# Reading an interface: a minibinder for a tRNA-binding domain

The binder covers a surface of strands and loops on a tRNA-binding domain-containing protein, where aromatic and aliphatic side chains lie among polar and charged ones.

Target: METQTELEKEIGTIEPEMLSLKPEKVKIVEVKVLPVGEKKNLKVNCLVKHPDKEESITISSVSYLRDKAVKTTGLWYNLDKEENIQKGSALAIFLEKTNSKNLKELEGKEVDTELDGNYLCFKAY

Starting design, an 84-residue minibinder: NDYEDDDEYFDKERRQQDRYLLKLLRYFERRIRRYARAGDRRGLLRLRREVRRVLKKGKFEGNMAIYVRYQLLRLIRRAIRALA

Folding the sequences together gives this model.
Amino acid sequence: METQTELEKEIGTIEPEMLSLKPEKVKIVEVKVLPVGEKKNLKVNCLVKHPDKEESITISSVSYLRDKAVKTTGLWYNLDKEENIQKGSALAIFLEKTNSKNLKELEGKEVDTELDGNYLCFKAY
Amino acid sequence: NDYEDDDEYFDKERRQQDRYLLKLLRYFERRIRRYARAGDRRGLLRLRREVRRVLKKGKFEGNMAIYVRYQLLRLIRRAIRALA
Repeated sequence: METQTELEKEIGTIEPEMLSLKPEKVKIVEVKVLPVGEKKNLKVNCLVKHPDKEESITISSVSYLRDKAVKTTGLWYNLDKEENIQKGSALAIFLEKTNSKNLKELEGKEVDTELDGNYLCFKAY
Repeated sequence: NDYEDDDEYFDKERRQQDRYLLKLLRYFERRIRRYARAGDRRGLLRLRREVRRVLKKGKFEGNMAIYVRYQLLRLIRRAIRALA
């Protein structure tokens, strides 16, 4: 339509509508266990397909029930002394909610989400 | 692992990620402007690939990550079009 010079455009003050993620059902396409932080604690990192985004996005946190209250935390990869995923952990509850025997079975699962402030997290309650 | 440590690191990790994302935004914005002023279209194309790679490898999450990716790719696209 018009041929205005792109380099002469100034930064606007209108925030784009793409700043917020909507809590939609997502499809898990890739699962990795990655070290994070200074202590290198292991956390499960999921790449998901969100219906409103062309590019896949990352989710590594979950909301679940603990003592009849909703708690939100990272998908920490905690193992028991037999090297199995710790029973009762947020990760274990997430696997149970999604009918997954292990992390590999998460790939392809469609999972509800909710917002925790500016972050999308899995809903496992 | 210590479950109490996990809770402490949860909030800290998110804050550190968002602060780092803002540093990336400023860093790449300066480079976009530099290539654009130089008329270096090929440099802008290489920069676009670098931005995509860095943001993918970082596995950043949340609304800040969405904004930074959108803003940087938009700025590069507009700069390339202006040099056509």

Every structure and binding effect here comes from a computational model's assessment of the interface, and none is measured. Each trial changes the parent sequence, meaning the best design so far. Changed residues always belong to the binder.

## Trial 1

Problem: What happens when Ile66, in helix 3, changes to Asp?

Solution: The variant underperforms badly in silico. Ile66 rests against target Leu21, whereas the Asp variant has no reliable placement. A charge beside that hydrophobic side chain probably sheds water without compensation.

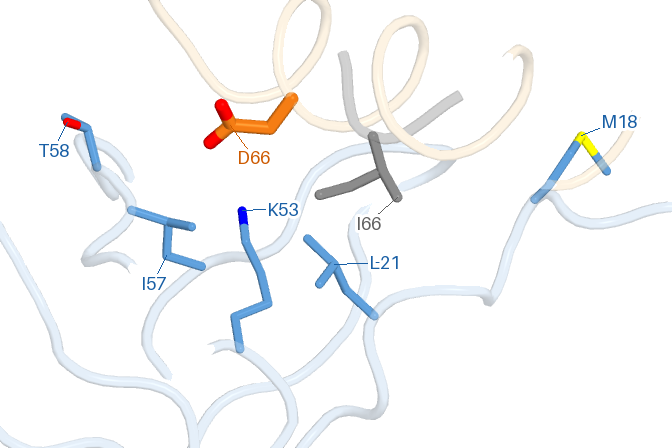
Ile66 to Asp near target Leu21 and Lys53, with the old side chain gray, the new one orange and target residues blue. Throughout, dashed lines are the polar contacts of just the one model drawn; only those that persist from model to model count as bonds in the text.

## Trial 2

Problem: How does Tyr3 to Asp, in the N-terminal loop, fare?

Solution: It is predicted to be neutral. Tyr3 leans on target Asn78, while Asp forms a salt bridge with target Arg66, apparently an even trade. The parent sequence stays.

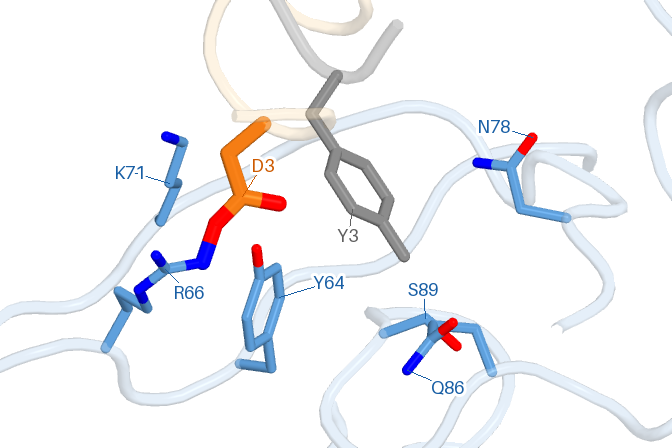
Tyr3 to Asp near target Arg66 and Asn78.

## Trial 3

Problem: What does Arg81 to His do in helix 3?

Solution: Predicted binding is essentially unchanged. Neither residue contacts the target consistently. Binder Tyr9 gains a hydrogen bond to the backbone of target Val36, but the change is not kept.

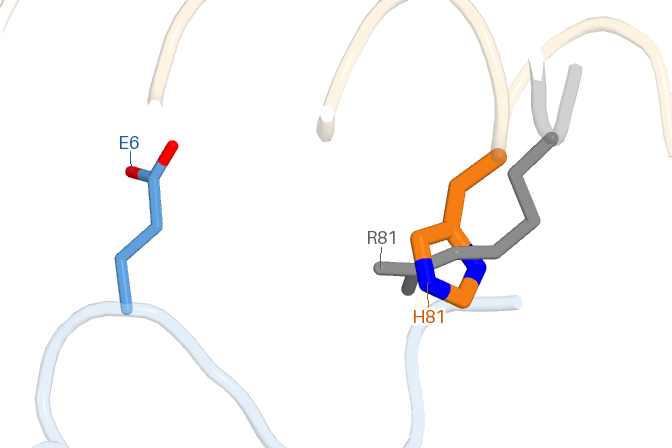
Arg81 to His, shown with target Glu6.

## Trial 4

Problem: What follows from Arg14 to Met in helix 1?

Solution: The change is predicted to diminish binding. Arg14 pairs with target Asp116, lies against target Tyr119 and makes a backbone hydrogen bond with it. Met is long but uncharged, and the model finds no dependable pose.

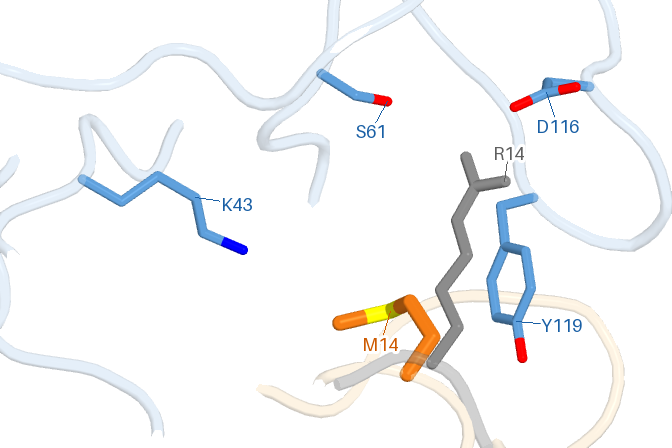
Arg14 to Met near target Asp116 and Tyr119.

## Trial 5

Problem: And Arg14 to His?

Solution: This also underperforms in silico. His preserves both interactions with target Tyr119 but loses the salt bridge to target Asp116. Together, the two replacements suggest that a far-reaching positive charge matters here.

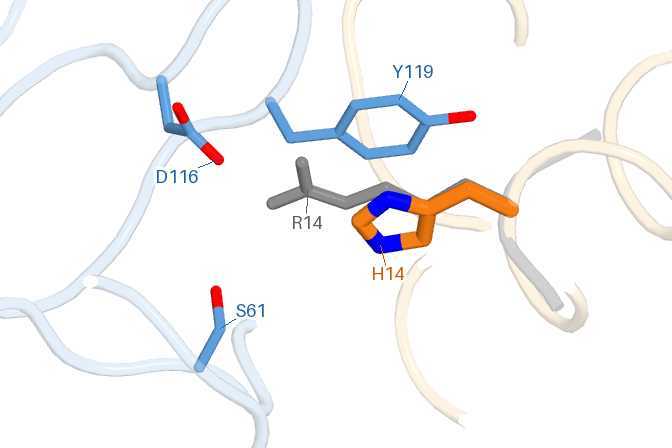
Arg14 to His near target Ser61, Asp116 and Tyr119.

## Trial 6

Problem: What is the effect of Arg69 to Val in helix 3?

Solution: It is predicted to be deleterious. Arg69 lies against target Glu55 and forms a salt bridge with it. Short, neutral Val makes no lasting contact, which likely explains the cost.

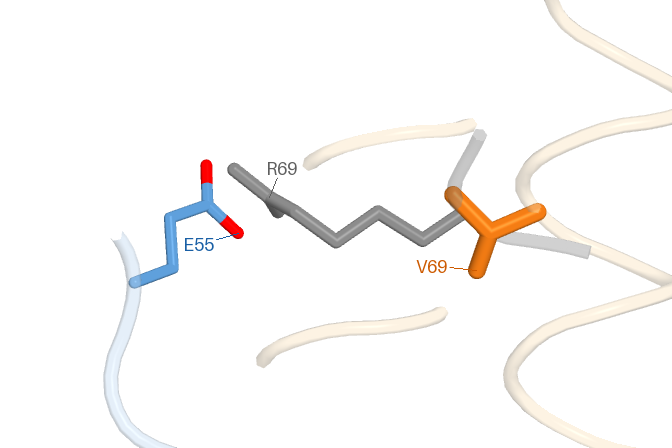
Arg69 to Val near target Glu55.

## Trial 7

Problem: How do two loop changes, Asp6 to Asn and Gly62 to Val, fare together?

Solution: The pair underperforms in silico. Asn6 retains the contacts with target Trp76 and Asn78. Gly62 only grazes target Leu21, Asn118 and Tyr119, while Val presses against Tyr119. The binder shifts, gaining some contacts but losing the packing and a hydrogen bond between its Asn63 and target Asn118. Crowding at position 62 is plausible, though neither change is isolated.

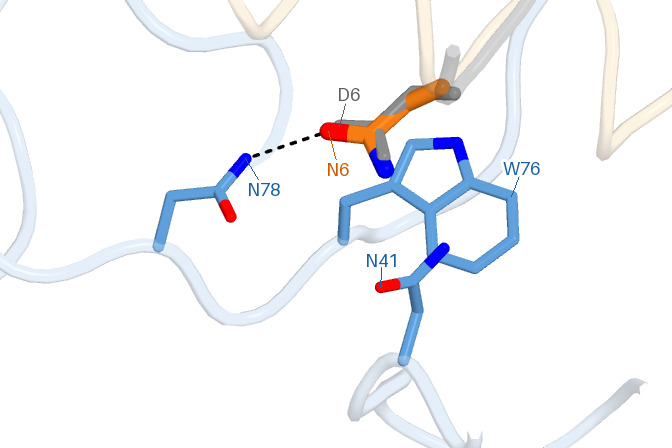
Asp6 to Asn near target Trp76 and Asn78.

## Trial 8

Problem: What about Tyr3 to Gln with Phe60 to Val, both in loops?

Solution: The combination is predicted to be neutral and is not kept. Position 3 moves from target Asn78 to Arg66, and Val60, like Phe, merely brushes target Thr58. As the pose shifts, binder Asp7 swaps its salt bridge from target Lys71 to Arg66. Gains and losses seem to cancel.

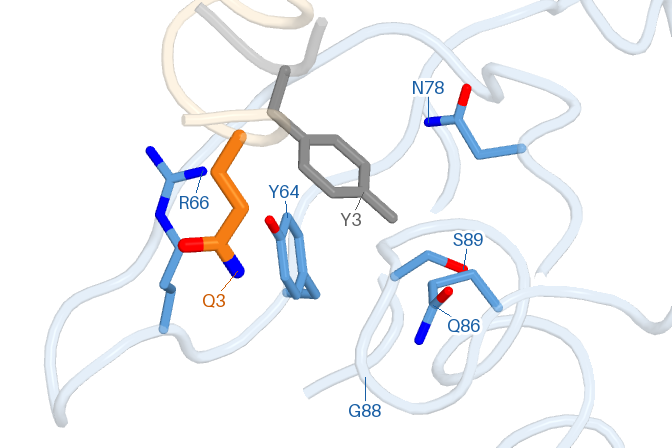
Tyr3 to Gln near target Arg66 and Asn78.

## Trial 9

Problem: What does the loop change Gly62 to Arg do?

Solution: Predicted binding diminishes sharply, and no credible pose emerges. Gly62 sits close to target Leu21, Asn118 and Tyr119. As with Val, a side chain may not fit, or the loop may need glycine's backbone freedom.

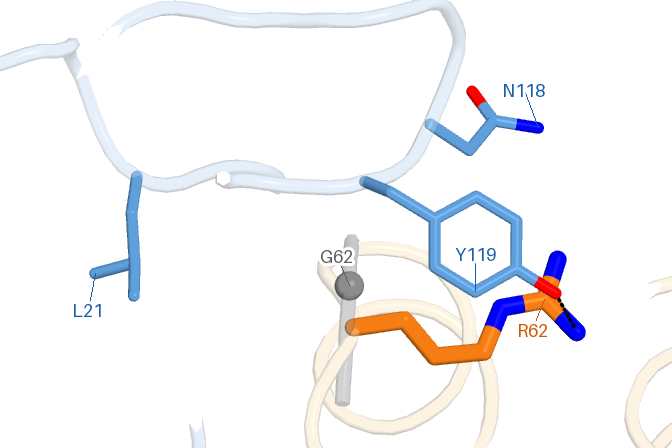
Gly62 to Arg near target Leu21, Asn118 and Tyr119.

## Trial 10

Problem: How do Asp2 to Asn and Tyr3 to Pro affect the N-terminal loop?

Solution: The variant outperforms in silico and becomes the parent sequence. Position 2 has no consistent contact before or after, but Pro3 settles against target Asn41 and Trp76 in place of Tyr's contact with Asn78. In the shifted pose, binder Glu4 touches Trp76 and hydrogen-bonds with target Tyr64 and Lys71, while binder Asp6 releases Trp76 and Asn78. Proline's rigid ring may suit the tryptophan and organize the loop, but the credit belongs to the pair.

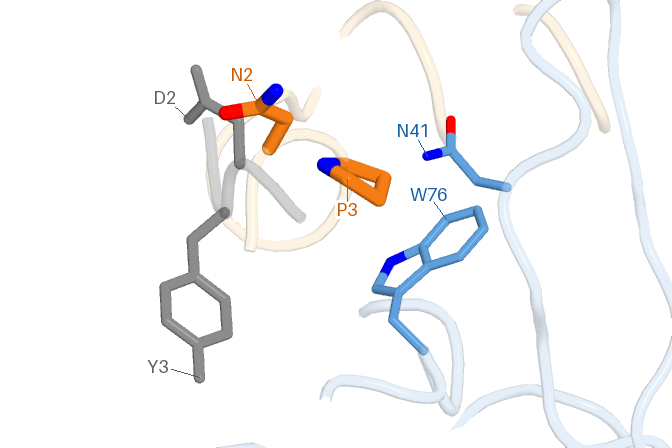
Tyr3 to Pro and Asp2 to Asn near target Asn41 and Trp76, with the old binder overlaid on the new pose.

## Trial 11

Problem: What comes of Phe60 to Lys, in a loop, with Arg74 to Ile in helix 3?

Solution: The pair is predicted to be strongly deleterious, leaving the binder without a reliable placement. Phe60 only skims target Thr58, and Arg74 has no regular partner, so these contacts do not explain the result.

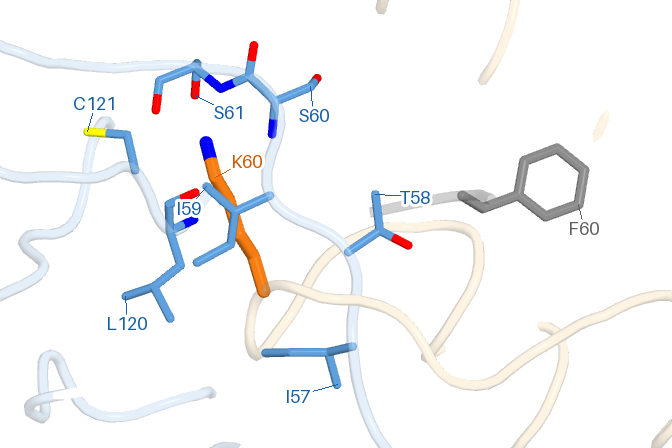
Phe60 to Lys, overlaid on the parent pose near target Thr58 and Ile59.

## Trial 12

Problem: How does Lys12 to Gly, in helix 1, combine with the loop change Glu61 to Leu?

Solution: The variant underperforms severely in silico, with no dependable pose. Lys12 by now hardly reaches target Glu38, but Glu61 lies against target Thr58, Ile59 and Tyr119 and hydrogen-bonds to Ser60 and its backbone. Leu's side chain cannot make such bonds, and Gly can destabilize a helix, so either could be responsible.

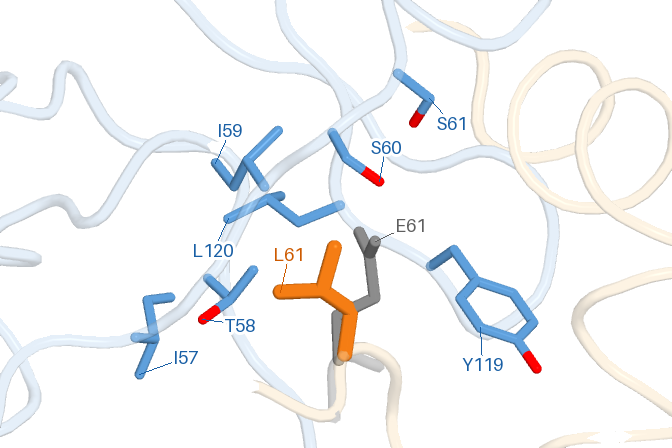
Glu61 to Leu, overlaid on the parent pose near target Thr58, Ile59 and Ser60.

## Trial 13

Problem: What happens when Asn63, in helix 3, changes to Gln?

Solution: A large loss of binding is predicted, and the pose becomes uncertain. Asn63 nestles against target Ser20 and Asn118, hydrogen-bonding to the Leu21 backbone and to Asn118, including a backbone-to-backbone bond. Gln has the same amide, but its extra methylene probably puts it out of register.

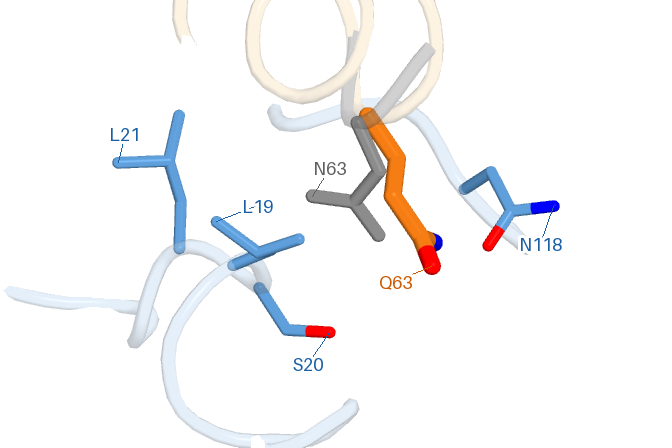
Asn63 to Gln, overlaid on the parent pose near target Ser20, Leu21 and Asn118.

## Trial 14

Problem: What does Ile66 to Val do in helix 3?

Solution: It is predicted to boost binding and joins the parent sequence. Ile66 now touches target Leu19, Leu21 and Lys53, and Val keeps only the leucines. Binder Glu61 also loses contact with target Tyr119. Fewer contacts do not explain the gain, though Val, unlike Asp, stays hydrophobic and may fit more comfortably than Ile.

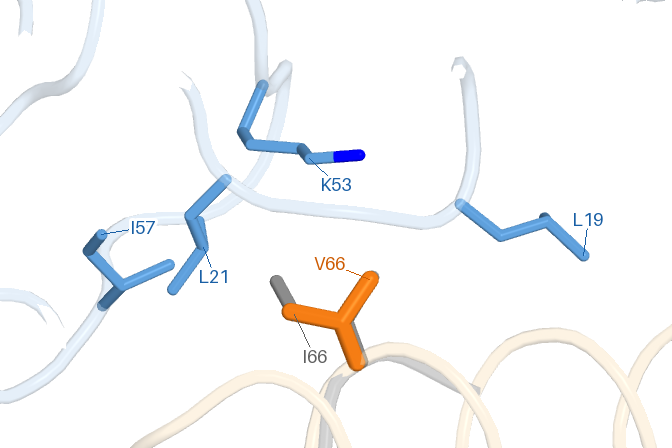
Ile66 to Val near target Leu19, Leu21 and Lys53.

## Trial 15

Problem: How do Lys12 to Asp and Glu13 to Ile fare in helix 1?

Solution: Together they are predicted to be highly deleterious, and no convincing pose remains. Glu13 rests on target Val36 and pairs with Lys43, a salt bridge Ile cannot make. Asp12 also puts a negative charge where Lys grazes target Glu38. Either or both could contribute.

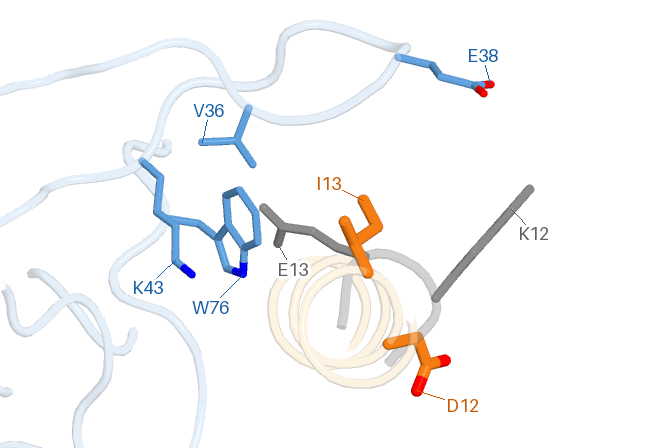
Glu13 to Ile and Lys12 to Asp near target Val36, Glu38 and Lys43.

## Trial 16

Problem: What about Glu29 to Thr, in helix 1, with Asn63 to Gln?

Solution: The variant greatly underperforms in silico and has no reliable placement. Glu29 makes no stable target contact, whereas Asn63 hydrogen-bonds to target Leu21 and Asn118. Gln63 alone has a similar effect in trial 13, making it the likelier cause.

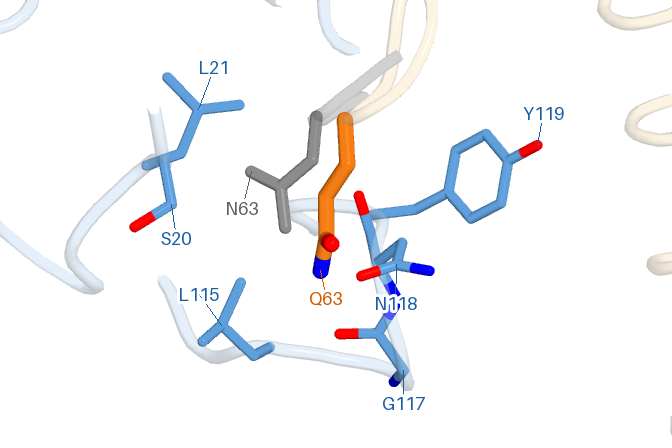
Asn63 to Gln, overlaid on the parent pose near target Leu21 and Asn118.

## Trial 17

Problem: What is the effect of Arg69 to Gln in helix 3?

Solution: Binding is predicted to diminish. Gln scarcely reaches target Glu55 and cannot replace the salt bridge, and binder Phe10 loses contact with target Trp76. Since Val underperforms too, the positive charge seems important.

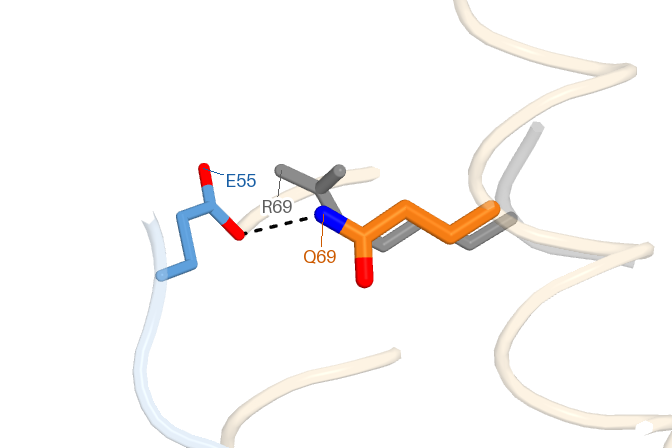
Arg69 to Gln near target Glu55.

## What this target wants

The best design carries Asp2 to Asn, Tyr3 to Pro and Ile66 to Val. It far outperforms the start in silico, with a confidently modelled interface.

Final design: NNPEDDDEYFDKERRQQDRYLLKLLRYFERRIRRYARAGDRRGLLRLRREVRRVLKKGKFEGNMAVYVRYQLLRLIRRAIRALA

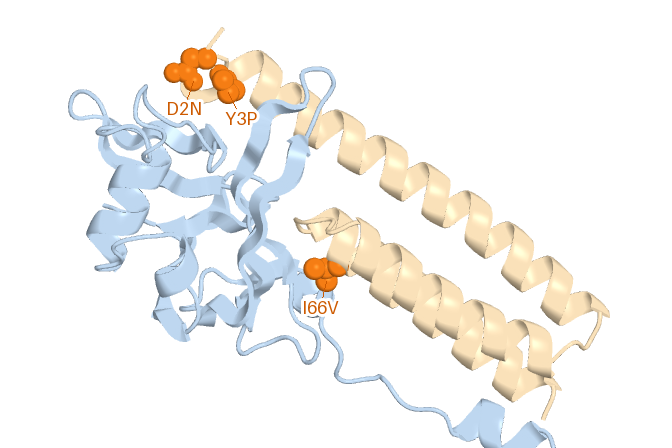
The final complex, with the target pale blue, the binder pale orange and side chains that differ from the start as orange spheres.

The predictions favor long, positive side chains at binder positions 14 and 69, facing target Asp116 and Glu55. They favor Gly at 62, Asn's short amide at 63 and a compact hydrophobe at 66, against target Leu19 and Leu21. At the N-terminus they favor Asn2 with Pro3, whose ring meets target Trp76.

Binder Glu13 and Glu61 look worth keeping for their bonds to target Lys43 and Ser60, although each is changed only alongside another residue. The binder's aromatic Tyr9 and Phe10 also pack against target Trp76 and its surroundings, but remain untested.

The predictions argue against removing either arginine's charge, adding bulk at 62, lengthening Asn63 or placing an acid at 66.